Single and paired edits in an antibody Fv against an S1 RNA-binding domain-containing protein

The target is an S1 RNA-binding domain-containing protein from Bacillota.
Target sequence: MSIEVGNKLKGKVTGIKKFGAFVELPEGKSGLVHISEVADNYVEKVEDHLSVGDEVEVKVLSIADDGKISLSIKKAKDRPR
Starting binder, an antibody Fv, with residues numbered sequentially along each chain: VH: EVQLVESGGGLVQPGGSLRLSCAASGFTFSDYDMSWVRQAPGKGLEWVSVIPEDGSTFYADSVKGRFTISRHNSKNTLYLQMNSLRAEDTAVYYCARLEPPDVVWGQGTTVTVSS VL: DIVMTQSPSFLSASVGDRVTITCRASQGDDDLMIAWYQQKPGKAPKLLIYAISYLGSGVPSRFSGSGSGTEFTLTISSLQPEDFATYYCQQGFMMPHQTFGQGTKLEIK
The structures, and every effect on binding described here, are computed predictions; none of them has been measured.

Problem: Pro101 lies in CDR-H3 of VH, where it rests against the target's Leu61. The edit is VH Pro101Ser, which swaps a rigid, greasy residue for a small polar one. What happens to the predicted binding?

Solution: The edit is predicted to be advantageous, and Ser101 is carried forward. The new side chain makes only slight contact with the target's Ser62, while neighbouring VH Pro100 now also touches Glu37. VH Tyr32 loses its contact with Lys75. Direct contacts at position 101 do not explain the gain, since the edit gives up more there than it wins.

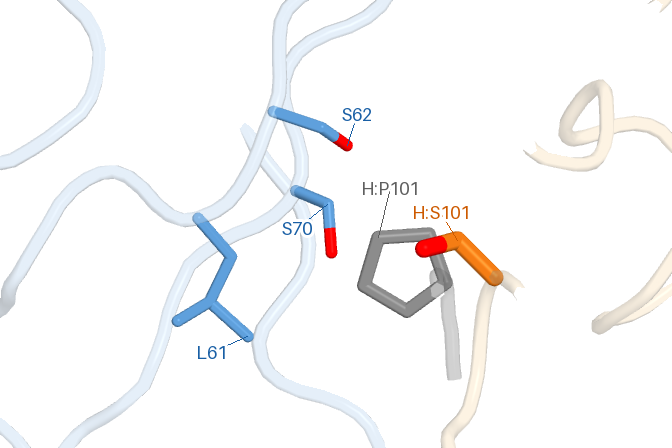
Close-up of VH Pro101Ser with the target's Leu61, Ser62 and Ser70, the old side chain in gray, the new one in orange and the target in blue. Dashes in these pictures mark polar contacts in a single prediction; the text follows the consensus of the predictions, so the two can differ.

Problem: In CDR-L2 of VL, Ser53 sits lightly beside the target's Asp66 and Lys68, one acidic and one basic. The edit is VL Ser53Arg. Does a long, positively charged side chain find a place here?

Solution: The variant ranks far lower than the best design so far, which stays unchanged. The model no longer settles on a reliable placement of the binder, so there are no new contacts to interpret. A likely reason is that a second positive charge is unwelcome so close to Lys68, even with Asp66 nearby.

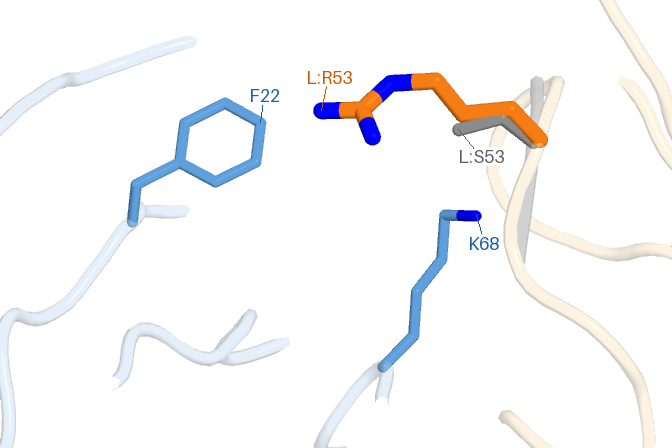
Close-up of VL Ser53Arg with the target's Phe22 and Lys68.

Problem: Asp31 in CDR-L1 of VL touches the target's Lys17, Lys18 and Phe19, and its side chain hydrogen-bonds to the backbone of Lys18. The edit is VL Asp31Ile. Can a greasy side chain stand in for an acid?

Solution: The modelled interface deteriorates severely, and Asp31 is kept. Again the prediction offers no dependable binding arrangement. Isoleucine cannot supply the negative charge that faces two lysines here, which probably accounts for much of the loss.

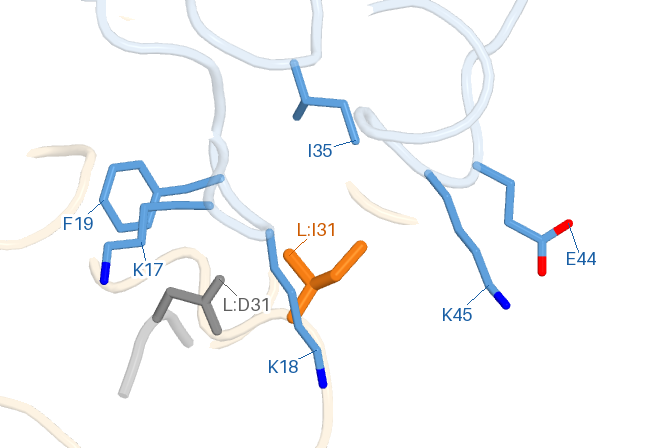
Close-up of VL Asp31Ile, laid onto the earlier design's pose, with the target's Lys17, Lys18, Phe19, Ile35, Glu44 and Lys45.

Problem: Also in CDR-L1, VL Met33 lies against the target's Lys18, Phe19 and Ile35. The edit is VL Met33Asp, a short acid for a long, flexible, greasy residue. Is the lost hydrophobic contact too high a price?

Solution: It is not: the variant comes out far ahead in the prediction and becomes the best design so far. Asp33 still touches Phe19 and gains a hydrogen bond to His34. VL Asp31 loses its hydrogen bond to the backbone of Lys18, and VL Ile52 its contact with Phe19. One cautious reading is that a shorter side chain fits better here; whether the new hydrogen bond matters remains open.

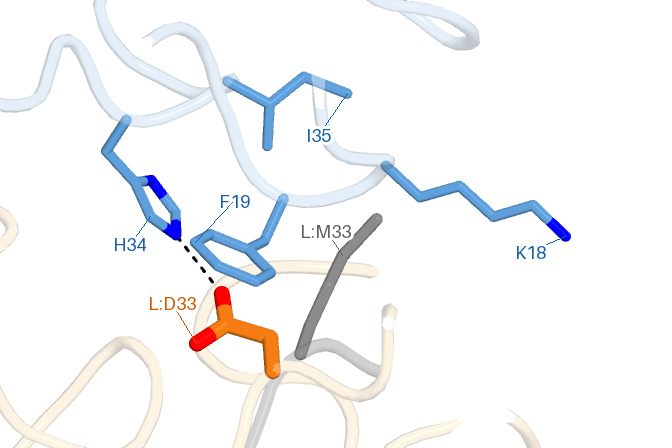
Close-up of VL Met33Asp with the target's Lys18, Phe19, His34 and Ile35.

Problem: VL Tyr54, in CDR-L2, reaches the target's Phe22, Leu32 and Lys68. The edit is VL Tyr54Gly, which removes the side chain altogether. How much does that aromatic ring contribute?

Solution: The edit is predicted to be damaging, and Tyr54 stays. Gly54 has no lasting contact with the target. Nearby, VL Leu55 picks up Asp65 while VL Ser61 loses a hydrogen bond to that same residue. The simplest inference is that the missing ring leaves a patch of the target uncovered.

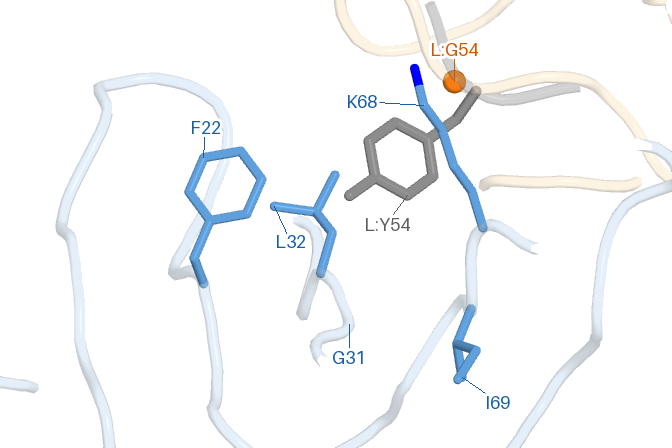
Close-up of VL Tyr54Gly with the target's Phe22, Gly31, Leu32, Lys68 and Ile69.

Problem: Back to VL Ser53, lightly placed near Asp66 and Lys68. The edit is now VL Ser53Leu, larger than serine but uncharged. Does added bulk alone upset this spot?

Solution: The edit is predicted to be tolerated, with no real change in rank, so the best design so far keeps its serine. Leu53 lies along Lys68, and VL Asp31 recovers its hydrogen bond to the backbone of Lys18. Moderate uncharged bulk seems acceptable here, which fits the idea that charge is part of arginine's trouble.

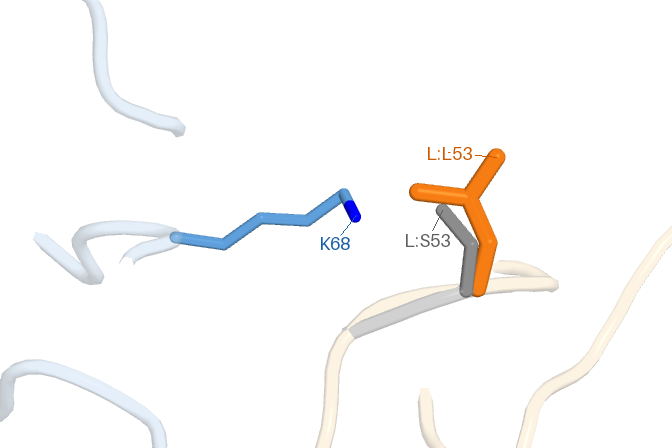
Close-up of VL Ser53Leu with the target's Lys68.

Problem: VL Tyr54 touches Phe22, Leu32 and Lys68 through a ring that carries a hydroxyl group. The edit is VL Tyr54Phe, which keeps the ring and drops the hydroxyl. Which part matters?

Solution: The two are level in the prediction, and Tyr54 is retained. Phe54 keeps all three contacts. Set beside the glycine variant, this suggests that the ring does the work and the hydroxyl is dispensable.

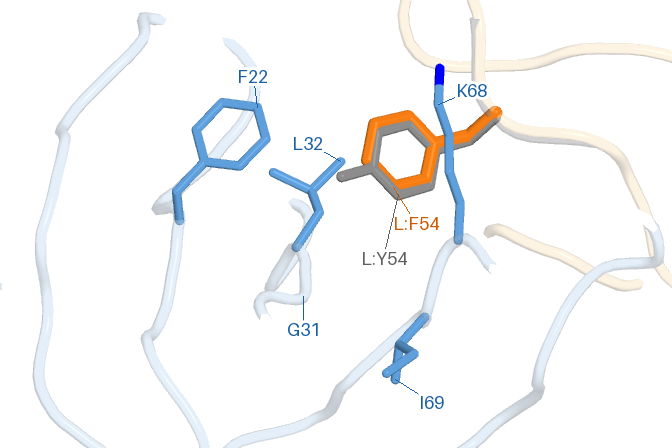
Close-up of VL Tyr54Phe with the target's Phe22, Gly31, Leu32, Lys68 and Ile69.

Problem: Two edits arrive together: VH Glu99Tyr + VL Phe93Ser. In CDR-H3, Glu99 forms a salt bridge with the target's Lys75 and touches Leu61, but sits near the like-charged Glu37. In CDR-L3, Phe93 rests on His34. What does the pair do?

Solution: The variant is far inferior by the score and is not carried forward. Tyr99 still touches Leu61 and Lys75, without the salt bridge, while Ser93 has no steady partner. VL Ser61 also loses its contacts with Asp65. A lost charge pair and a lost aromatic contact could both contribute, but this variant cannot divide the blame.

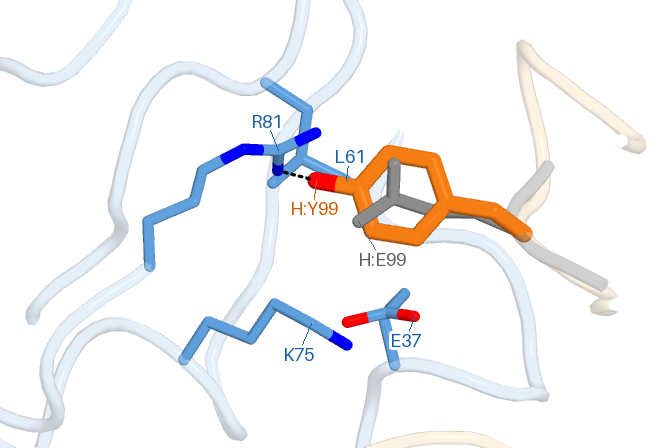
Close-up of VH Glu99Tyr, from the variant that also carries VL Phe93Ser, with the target's Glu37, Leu61, Lys75 and Arg81.

Problem: VL Asp30, in CDR-L1, has no steady contact with the target. The edit is VL Asp30Gln, trading the charge for a longer neutral side chain. Is there anything to gain?

Solution: Nothing noticeable; the variant ranks about level, and Asp30 remains. Gln30 does reach Lys18, and VH Asp33 forms a salt bridge with Lys74. Extra contacts evidently need not bring a better prediction.

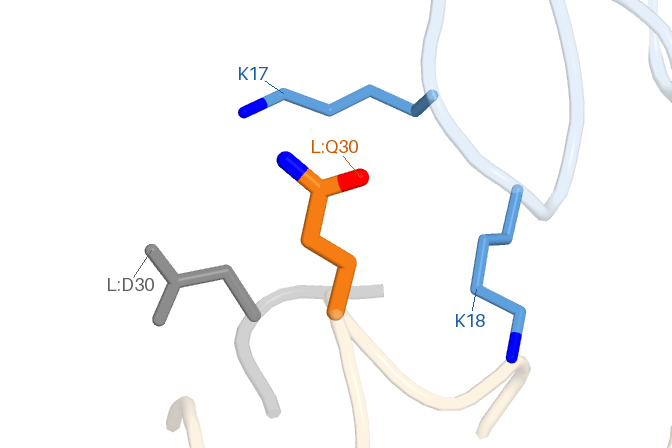
Close-up of VL Asp30Gln with the target's Lys17 and Lys18.

Problem: In CDR-H2 of VH, Asp54 touches Asn41 and its side chain hydrogen-bonds to the backbone of Tyr42, while Phe58 lies against the Tyr42 side chain. The edits are VH Asp54Glu + VH Phe58Leu. Both are conservative, so do they pass unnoticed?

Solution: They do not: the variant ranks lower, and both original residues stay. Glu54 now lies against Asp40, another acid, and loses its earlier contacts; Leu58 still touches Tyr42. Repulsion between the two acids is a plausible cause, but the share due to Leu58 is unknown.

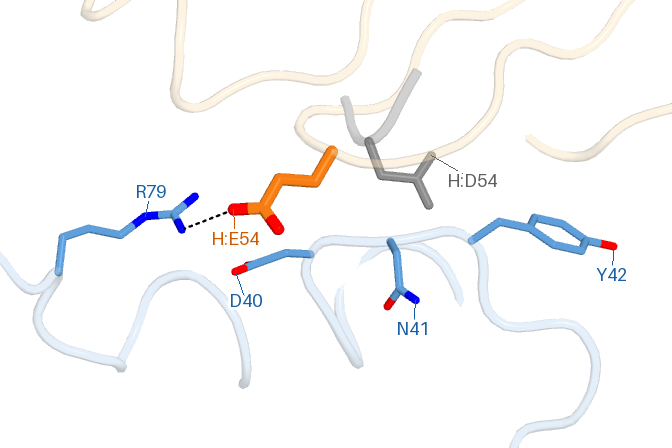
Close-up of VH Asp54Glu, from the variant that also carries VH Phe58Leu, with the target's Asp40, Asn41, Tyr42 and Arg79.

Problem: VL Ala51, in CDR-L2, makes a small contact with the target's Phe19. The edit is VL Ala51Leu. Would a bigger greasy side chain hold on better?

Solution: The modelled interface deteriorates sharply, so Ala51 remains. Leu51 touches both Phe19 and Leu32, yet VL Asp33 loses Phe19, VL Tyr54 loses Phe22, and VL Ser61 loses its backbone hydrogen bond to Asp65. The added bulk probably disturbs its neighbours more than it helps.

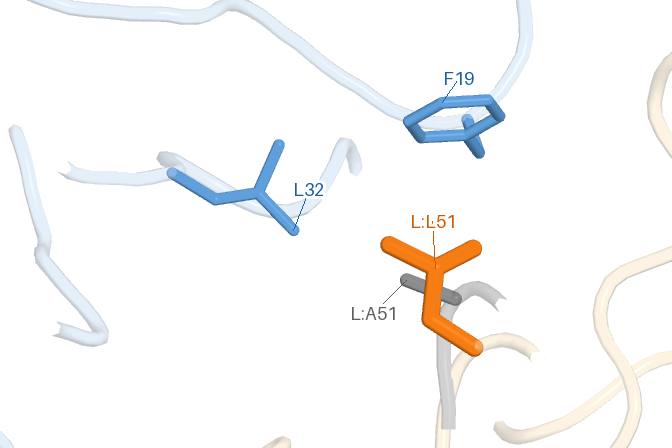
Close-up of VL Ala51Leu with the target's Phe19 and Leu32.

Problem: VL Phe93, in CDR-L3, rests on the target's His34. This time it changes alone, as VL Phe93Leu. Is a greasy side chain enough, or does the ring matter?

Solution: The variant comes out far behind in the prediction, and Phe93 stays. Leu93 has only a faint contact with His34, and VL Ser61 and VH Ser101 each lose a hydrogen bond to the target. Leucine is hydrophobic but lacks a flat aromatic surface, which seems to be what His34 favours.

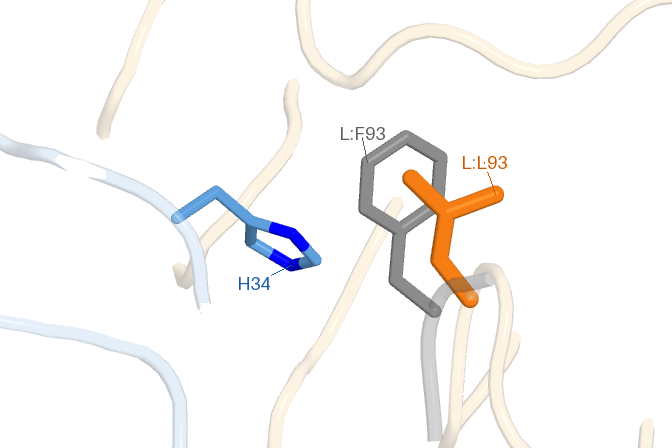
Close-up of VL Phe93Leu with the target's His34.

Problem: VH Asp54 touches Asn41 and hydrogen-bonds to the backbone of Tyr42. The edit is VH Asp54Asn, nearly identical in size but without the charge. Does so small a change register?

Solution: It does; the edit is predicted to be damaging, and Asp54 is kept. Asn54 makes only slight contact with Asp40, Asn41 and Tyr42, and the hydrogen bond is gone. That loss is the likeliest reason.

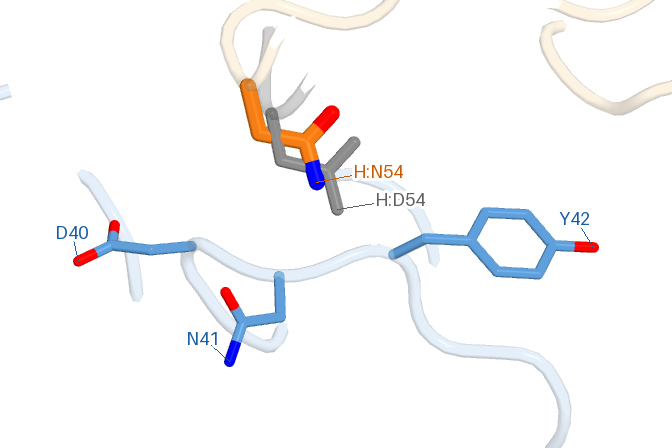
Close-up of VH Asp54Asn with the target's Asp40, Asn41 and Tyr42.

Problem: Two neighbours in CDR-L3 change together: VL Met95Gln + VL Pro96Ala. Met95 touches the target's Ile35 and Tyr42, and Pro96 touches Tyr42. What follows when both become less greasy?

Solution: The modelled interface improves, and the pair joins the best design so far. Gln95 keeps Ile35 and hydrogen-bonds to Tyr42, while Ala96 hydrogen-bonds to Tyr42 through its backbone. VH Pro52 also comes to touch Tyr42. Exchanging greasy contacts for hydrogen bonds may help, though the two edits cannot be credited separately.

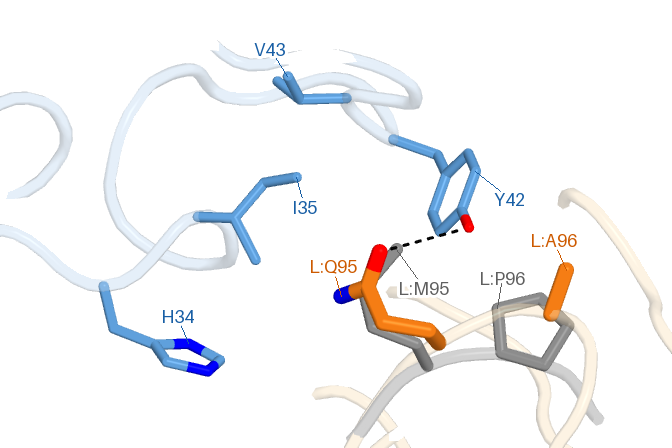
Close-up of VL Met95Gln + VL Pro96Ala with the target's His34, Ile35, Tyr42 and Val43.

Problem: VL Asp33 now touches Phe19 and hydrogen-bonds to His34. The edit is VL Asp33Leu, which abolishes that hydrogen bond. Is the acid essential?

Solution: Apparently not, because the variant ranks about the same; Asp33 stays in place. Leu33 touches Lys18 and Phe19, and VL Tyr50 gains contact with His34, while VH Glu99 loses its salt bridge with Lys75. Both residues are shorter than the original methionine, so size may count for more than polarity here.

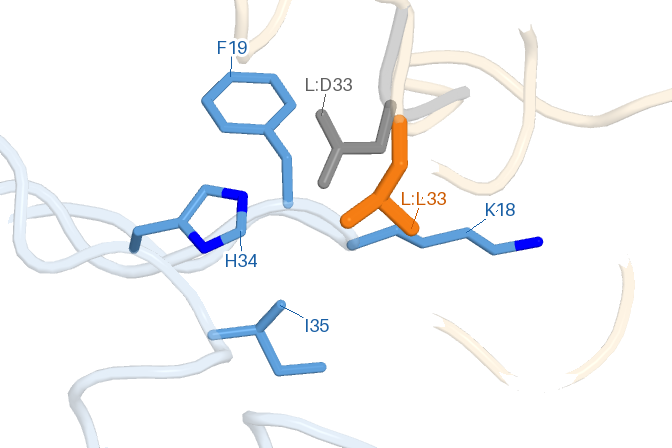
Close-up of VL Asp33Leu with the target's Lys18, Phe19, His34 and Ile35.

Problem: VH Ser101 makes only slight contact with the target's Ser62. The edit is VH Ser101Gly, which leaves no side chain. Does the serine earn its place?

Solution: The edit is predicted to be tolerated, without a meaningful gain or loss, and the serine is kept. Gly101 has no steady contact, and VH Glu99 again loses its salt bridge with Lys75. The serine side chain itself seems to matter little.

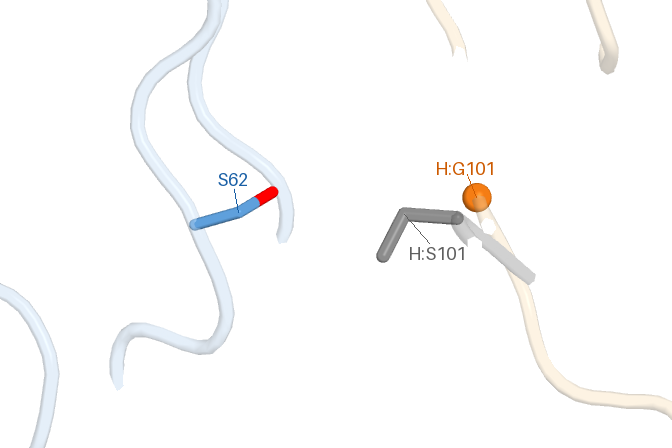
Close-up of VH Ser101Gly with the target's Ser62.

The best design overall carries VH Pro101Ser, VL Met33Asp and VL Met95Gln + VL Pro96Ala, and is predicted to be far superior to the start.
Final binder: VH: EVQLVESGGGLVQPGGSLRLSCAASGFTFSDYDMSWVRQAPGKGLEWVSVIPEDGSTFYADSVKGRFTISRHNSKNTLYLQMNSLRAEDTAVYYCARLEPSDVVWGQGTTVTVSS VL: DIVMTQSPSFLSASVGDRVTITCRASQGDDDLDIAWYQQKPGKAPKLLIYAISYLGSGVPSRFSGSGSGTEFTLTISSLQPEDFATYYCQQGFMQAHQTFGQGTKLEIK

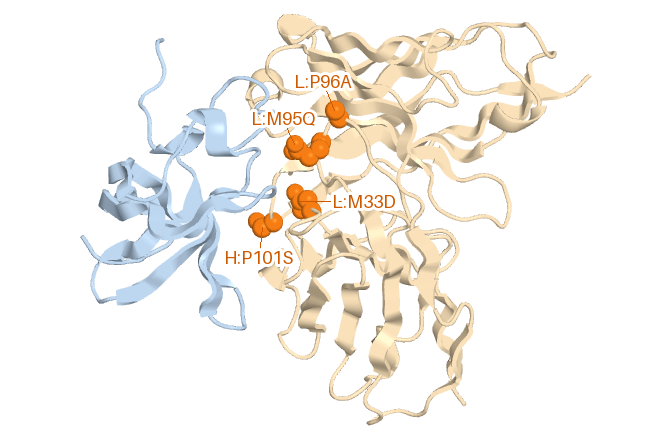
The whole final complex, with the target in pale blue, the binder in pale orange and the side chains that differ from the start as orange spheres.

What, then, does this target want from a binder? Around Lys17 and Lys18, the predictions favor an acid at VL 31. Against Phe22, Leu32 and Lys68 they favor an aromatic ring at VL 54, with or without a hydroxyl, and against His34 they favor phenylalanine at VL 93 over leucine. At VH 54, aspartate is preferred to asparagine, and probably to glutamate, though that test also changed VH 58. Near Tyr42, glutamine and alanine at VL 95 and 96 do well as a pair.

Elsewhere, small or short is the safer choice. VL 51 favors alanine over leucine beside Phe19, VL 33 accepts aspartate or leucine, and VH 101 accepts serine or glycine. VL 53 takes serine or leucine, but arginine beside Lys68 is best avoided. Keeping VH Glu99 opposite Lys75 is reasonable but less certain, because its replacement was tried only alongside the loss of VL Phe93.